# Refining a minibinder against a DOD-type homing endonuclease domain

The surface covered by this binder was mostly helical, a patch of aromatic and aliphatic side chains bordered by charged ones. It belonged to a DOD-type homing endonuclease domain-containing protein from Actinomycetes, and the 74-residue minibinder lay across it with helices 1 and 2.

Target sequence: MFPQHGPGRKHLRKIELTDWQREIVAKYPEQLLRGLFHSDGCRFVNWASKPGRDKRYYYVRYLFSNKSDDIRNILTDALDLLGIAWRRPRWDHIAVSRKDAVGVLDGFVGPKS

Starting binder: NRLSRAERRRIADDVLRFFERGAREPGNLRDPEQRRLFIYFARVMRIDYFRGSGHFDLEREFARRFARILREAQ

A model of the two together, with the target as the first chain:
């Protein structure tokens, strides 16, 4: 038997997009993503090196942080529509790190927002 | 070089029509969560047209029309 029955136990959400939200995502996903990343996201440069090599490999990632499931799902719906791969590194974060996906975002979001 | 002024105006008009339609739907502004999403998206879509664009007249028009939509929906 589950020990907890309080609010938030189910974590069920009313995440269904309304008609006007669905239309904006479908018609203007790039403008939507640009605004979302500028509002609650960031773009930054990381680096790594391979063992036994002196060369550094720089890479870019976008991170979006928002505690609303609705807002995160709207973001990932727009990413999915544009074929942009994403990951969830934390429950309230969405990250885009794959080089080709970052390249697509760079085409309309831009650096250093 | 991405969008001309005429294209930006066309997008702004379309976006405002989406918000006008959304404001007329019965539950969108009475439900606190849907109202929060409505206002959030208006801010989000506004950012694309104004930051670094130089189209301040479009920004002012968008802001006025959105404020009217919210007032009339209350």
């Amino acid at each position: 038997m589950f020990p907890q029955h309080g609010p938030g136990r189910k974590h069920l959400r009313k995440i269904e997009l309304t008609d006007w939200q669905r239309e904006i995502v479908a018609k203007y996903p790039e403008q939507l993503l640009r605004g979302l990343f500028h509002s609650d996201g960031c773009r930054f440069v990381n680096w790594a090196s391979k063992p036994g090599r002196d060369k550094r490999y720089y890479y870019v990632r976008y991170l979006f942080s928002n505690k609303s499931d609705d807002i995160r799902n709207i973001l990932t719906d727009a990413l999915d529509l544009l074929g942009i791969a994403w990951r969830r590194p934390r429950w309230d974060h969405i990250a885009v790190s794959r080089k080709d996906a970052v390249g697509v975002l760079d085409g309309f979001v831009g650096p250093k927002s | 070089n991405r969008l001309s002024r005429a294209e930006r105006r066309r997008i702004a008009d379309d976006v405002l029509r989406f918000f006008e339609r959304g404001a007329r739907e019965p539950g969108n502004l009475r439900d606190p969560e849907q109202r929060r999403l409505f206002i959030y998206f208006a801010r989000v879509m506004r950012i694309d047209y104004f930051r670094g664009s130089g189209h301040f007249d479009l920004e002012r028009e968008f802001a006025r029309r959105f404020a009217r939509i919210l007032r009339e929906a209350q």

Every structure and outcome here was computed rather than measured. Each step made one mutation in the template, meaning the best design up to that point.

## Along the binder's second helix

Step 1 mutated aspartate 48 to glycine, and the predicted verdict was a greatly improved binder. Asp48 had rested against the target's Gln31 and formed a salt bridge with its Arg34, whereas Gly48 hydrogen-bonded to Arg34 through the backbone. Removing the side chain may have let the main chain approach more closely. This variant became the template.

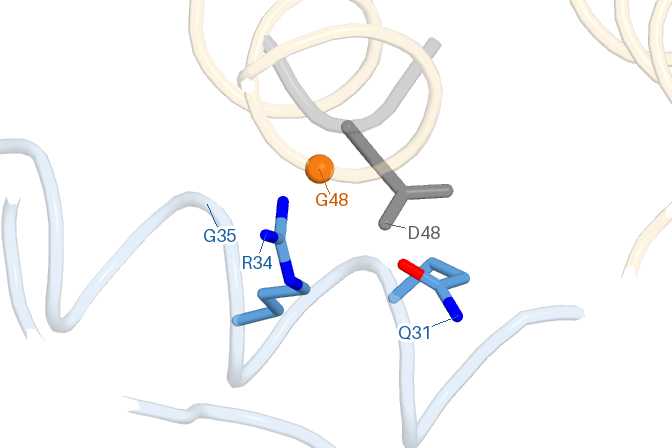
Aspartate 48 (gray) to glycine (orange), with target Gln31, Arg34 and Gly35 in blue. Each close-up shows one of several predicted models, with close polar atoms joined by dashes; the text goes by what most predictions agree on, which may be fewer bonds.

In step 2, glutamine 34 to histidine left a binder predicted to be about equally good. Gln34 had only grazed the target's Thr18, Trp20, Gln21 and Asp70. Histidine reached the target's Ile15, but this peripheral contact apparently added little, and glutamine stayed.

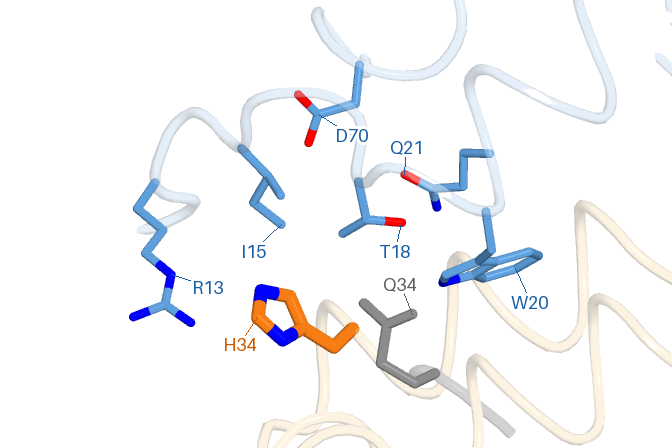
Glutamine 34 to histidine, with target Ile15, Thr18, Trp20, Gln21 and Asp70.

Step 3 changed valine 44 to alanine, with no net effect on modelled binding. Valine had touched the target's Leu32, Gly35 and Leu36, and alanine gave up Leu32. A smaller side chain seemed sufficient here, though the template kept valine.

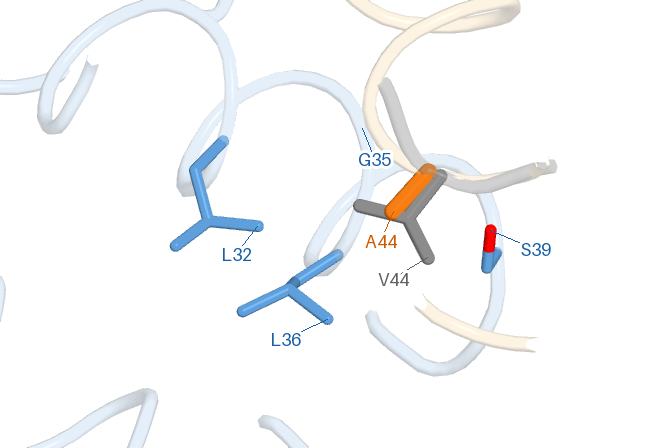
Valine 44 to alanine, with target Leu32, Gly35 and Leu36.

Relative to the template, leucine 37 to phenylalanine in step 4 seemed to leave predicted complex formation unaffected. The ring stayed against the target's Asp70 and Ile71 while trading Trp20 for Gln21 and Ile74. The exchange was probably an even one, and it was not adopted.

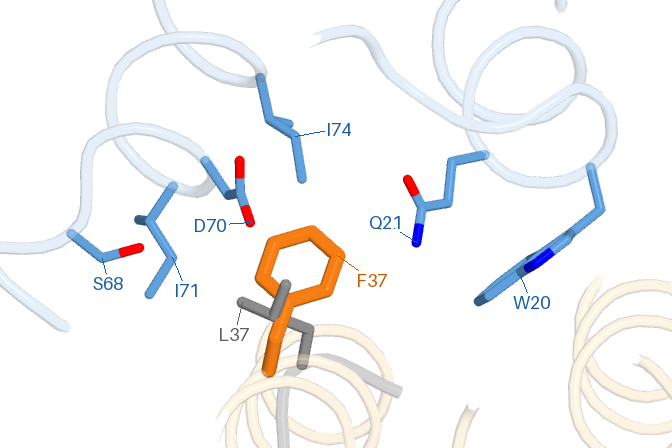
Leucine 37 to phenylalanine, with target Trp20, Gln21, Asp70, Ile71 and Ile74.

Applied in step 5, phenylalanine 41 to isoleucine favored computed binding. Both side chains met the target's Trp20, Leu32 and Ile74, but isoleucine touched Ile24 in place of Leu36 and Ile71. A compact, branched group may have fitted this hydrophobic hollow better than a ring. The mutation was carried forward, although the binder's Asp14 lost its salt bridge to the target's Lys27.

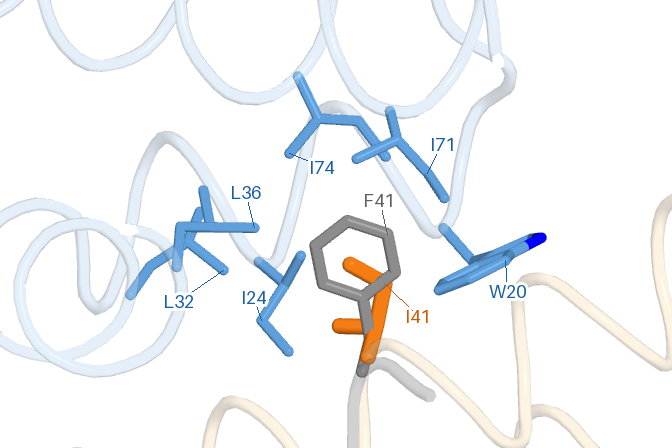
Phenylalanine 41 to isoleucine, with target Trp20, Ile24, Leu32, Leu36, Ile71 and Ile74.

If tested, isoleucine 47 to valine, from step 6, was expected to come out level with the template. Either residue lay against the target's Gly35, suggesting that isoleucine's extra carbon did little. The template was unchanged.

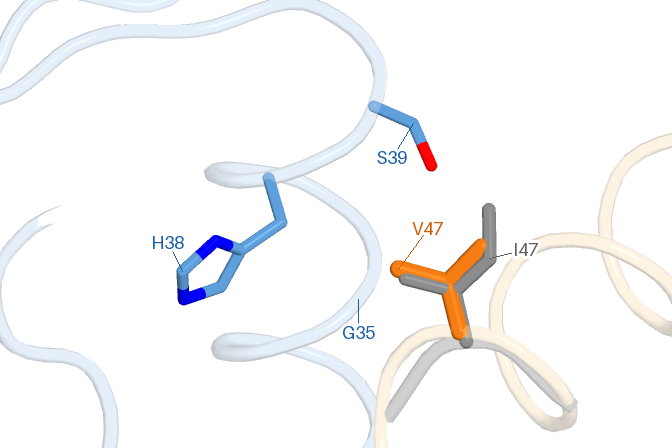
Isoleucine 47 to valine, with target Gly35, His38 and Ser39.

## The target surface from Tyr28 to Leu36

For step 7, valine 15 to isoleucine, the computed verdict was a roughly equivalent binder. This helix 1 position leaned on the target's Tyr28 before and after. The binder's Tyr49 also reached that ring, without evident benefit, so valine remained.

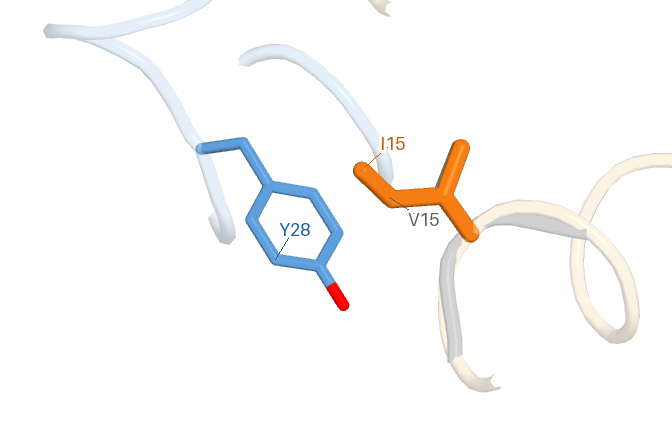
Valine 15 to isoleucine, with target Tyr28.

In step 8, valine 44 to leucine left a far weaker binder in the prediction and was discarded. Leucine met the same target residues, Leu32, Gly35 and Leu36, so its partners alone did not explain the drop. Since alanine had been tolerated, a size limit was plausible: glycine lets helices pack closely, and a longer side chain opposite it could push them apart.

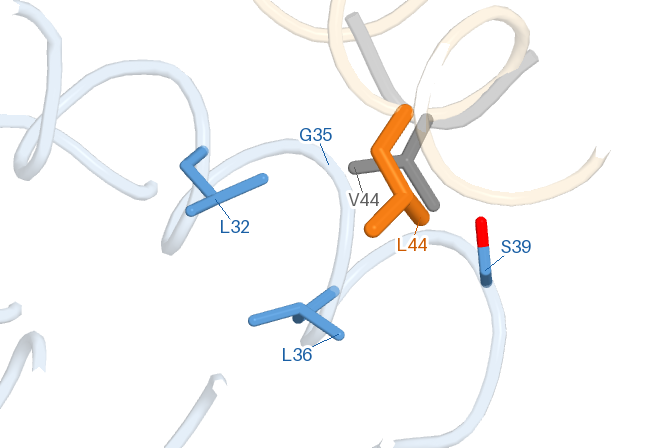
Valine 44 to leucine, with target Leu32, Gly35 and Leu36.

Step 9 changed tyrosine 49 to lysine, and a large impairment of predicted binding followed. Tyrosine had lain against the target's Gln31, which lysine scarcely reached. A flexible, charged chain was presumably a poor substitute for a broad ring, even though the binder's Met45 picked up contact with Gln31. Tyrosine was retained.

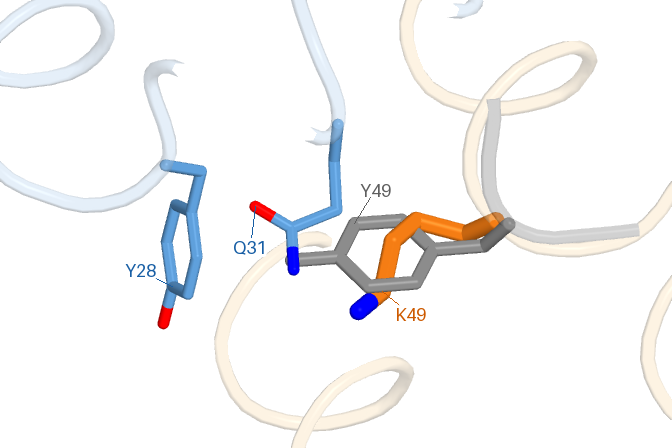
Tyrosine 49 to lysine, with target Tyr28 and Gln31.

Compared with the template, methionine 45 to isoleucine in step 10 seemed to disfavor the modelled complex. Methionine had extended to the target's Ile24, Tyr28 and Leu32, while isoleucine only brushed Ile24 and Leu32. Both are hydrophobic, so reach was the likely difference, and methionine stayed.

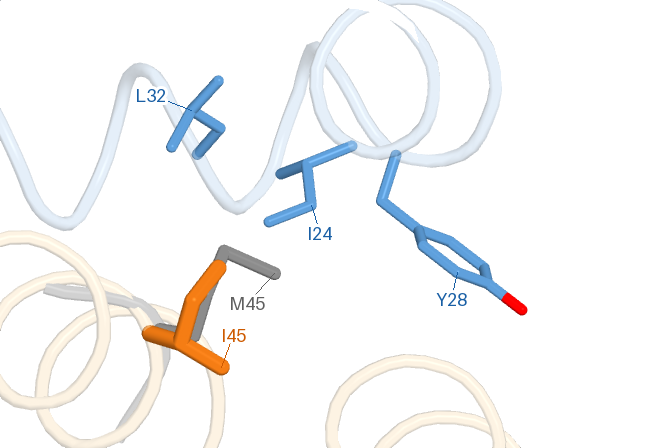
Methionine 45 to isoleucine, with target Ile24, Tyr28 and Leu32.

## The target surface from Trp20 to Tyr28

Introduced in step 11, phenylalanine 18 to glycine disfavored predicted binding and was dropped. The ring had covered the target's Trp20, Glu23 and Ile24, whereas glycine made only faint contact with Trp20. The mutation probably exposed hydrophobic surface and may also have loosened helix 1.

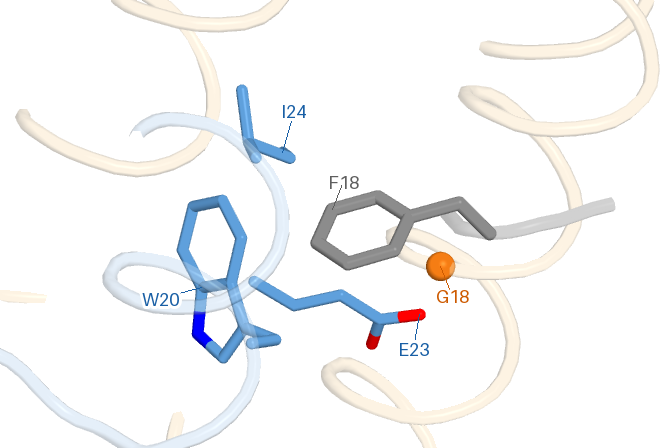
Phenylalanine 18 to glycine, with target Trp20, Glu23 and Ile24.

Phenylalanine 38 to valine, in step 12, was expected to fall far behind the template in a binding test. Valine on helix 2 still touched the target's Trp20, but the neighboring binder residue Leu37 no longer did. A short side chain likely covered much less of the indole than a phenyl ring had. The mutation was set aside.

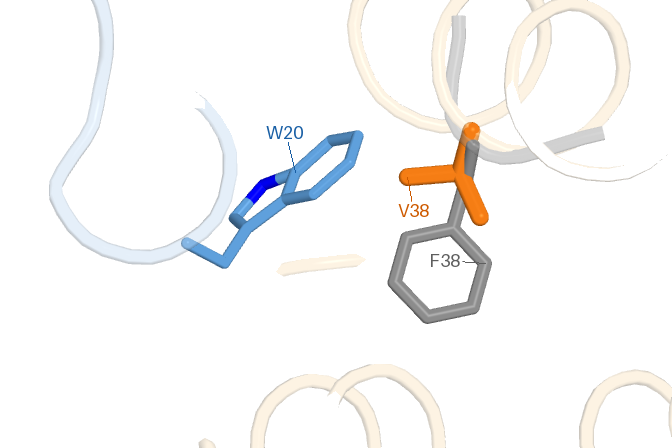
Phenylalanine 38 to valine, with target Trp20.

Step 13 took valine 15 to tyrosine, and the modelled verdict was an impaired binder. Contact with the target's Tyr28 persisted, but the binder's Phe18 and Leu37 came away from the target's Trp20. Given that isoleucine had been accommodated, the bulkier ring may have shifted how the binder sat. Valine was kept.

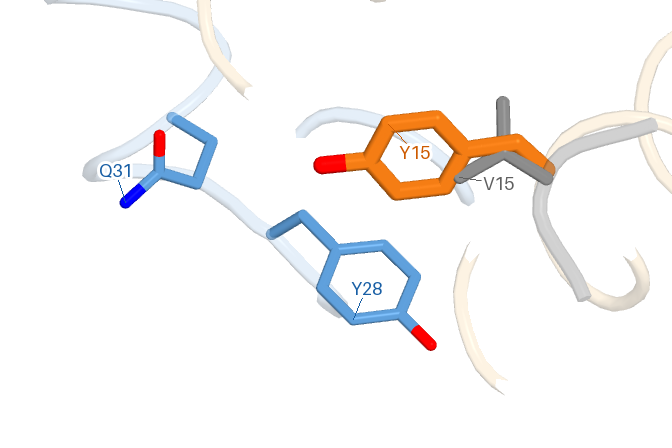
Valine 15 to tyrosine, with target Tyr28 and Gln31.

In step 14, isoleucine 11 to arginine left predicted affinity about the same. Isoleucine had rested on the target's Tyr28, and arginine hardly met it, suggesting that this edge contact was dispensable. The binder's Phe18 and Leu37 lost the target's Trp20 here too, a caution against blaming those losses alone for the previous result. The template stood.

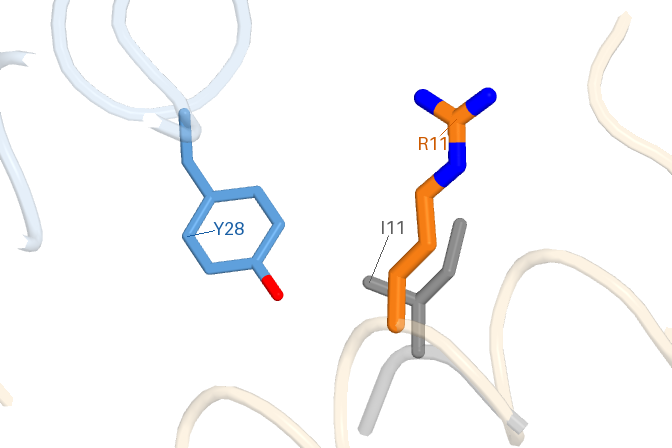
Isoleucine 11 to arginine, with target Tyr28.

Step 15 changed phenylalanine 38 to leucine, which impaired computed binding and was not kept. Like phenylalanine and valine, leucine contacted the target's Trp20. Its penalty was smaller than valine's, consistent with a position that rewarded broad, preferably aromatic coverage of the indole.

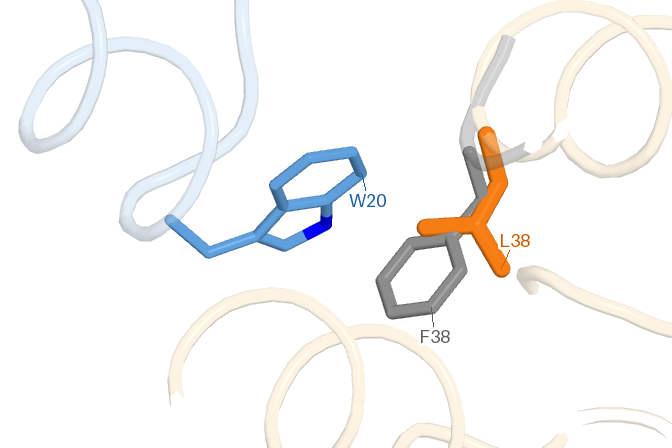
Phenylalanine 38 to leucine, with target Trp20.

Relative to the template, phenylalanine 19 to serine in step 16 was predicted to disfavor complex formation. Phenylalanine had sat against the target's Ile24, while serine lost that contact and merely skimmed Trp20. The binder's Asp14 regained its salt bridge to the target's Lys27, but this apparently could not offset the lost hydrophobic packing. Phenylalanine remained.

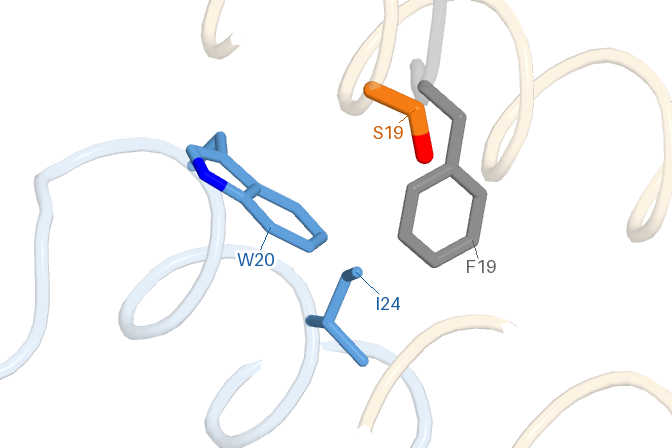
Phenylalanine 19 to serine, with target Trp20 and Ile24.

Applied to the template in step 17, phenylalanine 18 to isoleucine favored predicted binding and was adopted. Unlike glycine, isoleucine preserved the contacts with the target's Trp20, Glu23 and Ile24. The binder's Asp14 paired with the target's Lys27 and settled against its Tyr28, while the binder's Phe19 moved from the target's Ile24 to Trp20. A smaller hydrophobic group may have seated helix 1 better while keeping the patch covered.

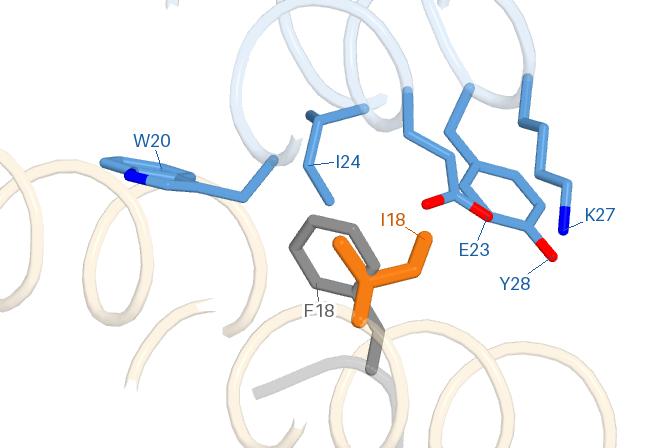
Phenylalanine 18 to isoleucine, with target Trp20, Glu23, Ile24, Lys27 and Tyr28.

## The whole interface

The best design combined aspartate 48 to glycine, phenylalanine 41 to isoleucine and phenylalanine 18 to isoleucine. It was predicted to bind far better than the start, and its interface was modelled with confidence.

Final binder: NRLSRAERRRIADDVLRIFERGAREPGNLRDPEQRRLFIYIARVMRIGYFRGSGHFDLEREFARRFARILREAQ

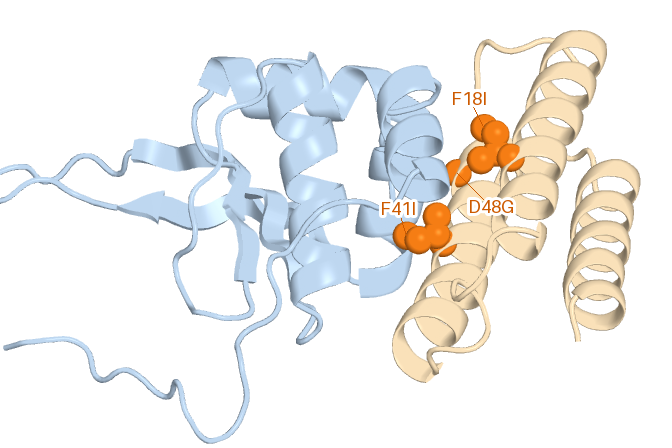
The final complex, with the target pale blue, the binder pale orange and the side chains that differ from the start as orange spheres.

The predictions favored a binder that covered the target's Trp20, Ile24, Tyr28 and Leu32 with well-fitted hydrophobic side chains. On the binder, that meant isoleucine at 18 and 41, aromatic rings at 19, 38 and 49, and the reach of methionine at 45. Valine or isoleucine suited position 15, valine or alanine suited 44, and glycine at 48 allowed a backbone hydrogen bond to the target's Arg34. Around this core, the binder's Asp14, Arg21 and Tyr40 made polar contacts with the target's Lys27, Glu23 and Asp40, respectively, though none was mutated to test its worth.

Binder positions 11, 34, 37 and 47 tolerated the substitutions tried. The changes to avoid, according to the predictions, were extra bulk at 44, a large ring at 15, a shorter reach at 45, glycine at 18, and smaller or charged replacements for the rings at 19, 38 and 49.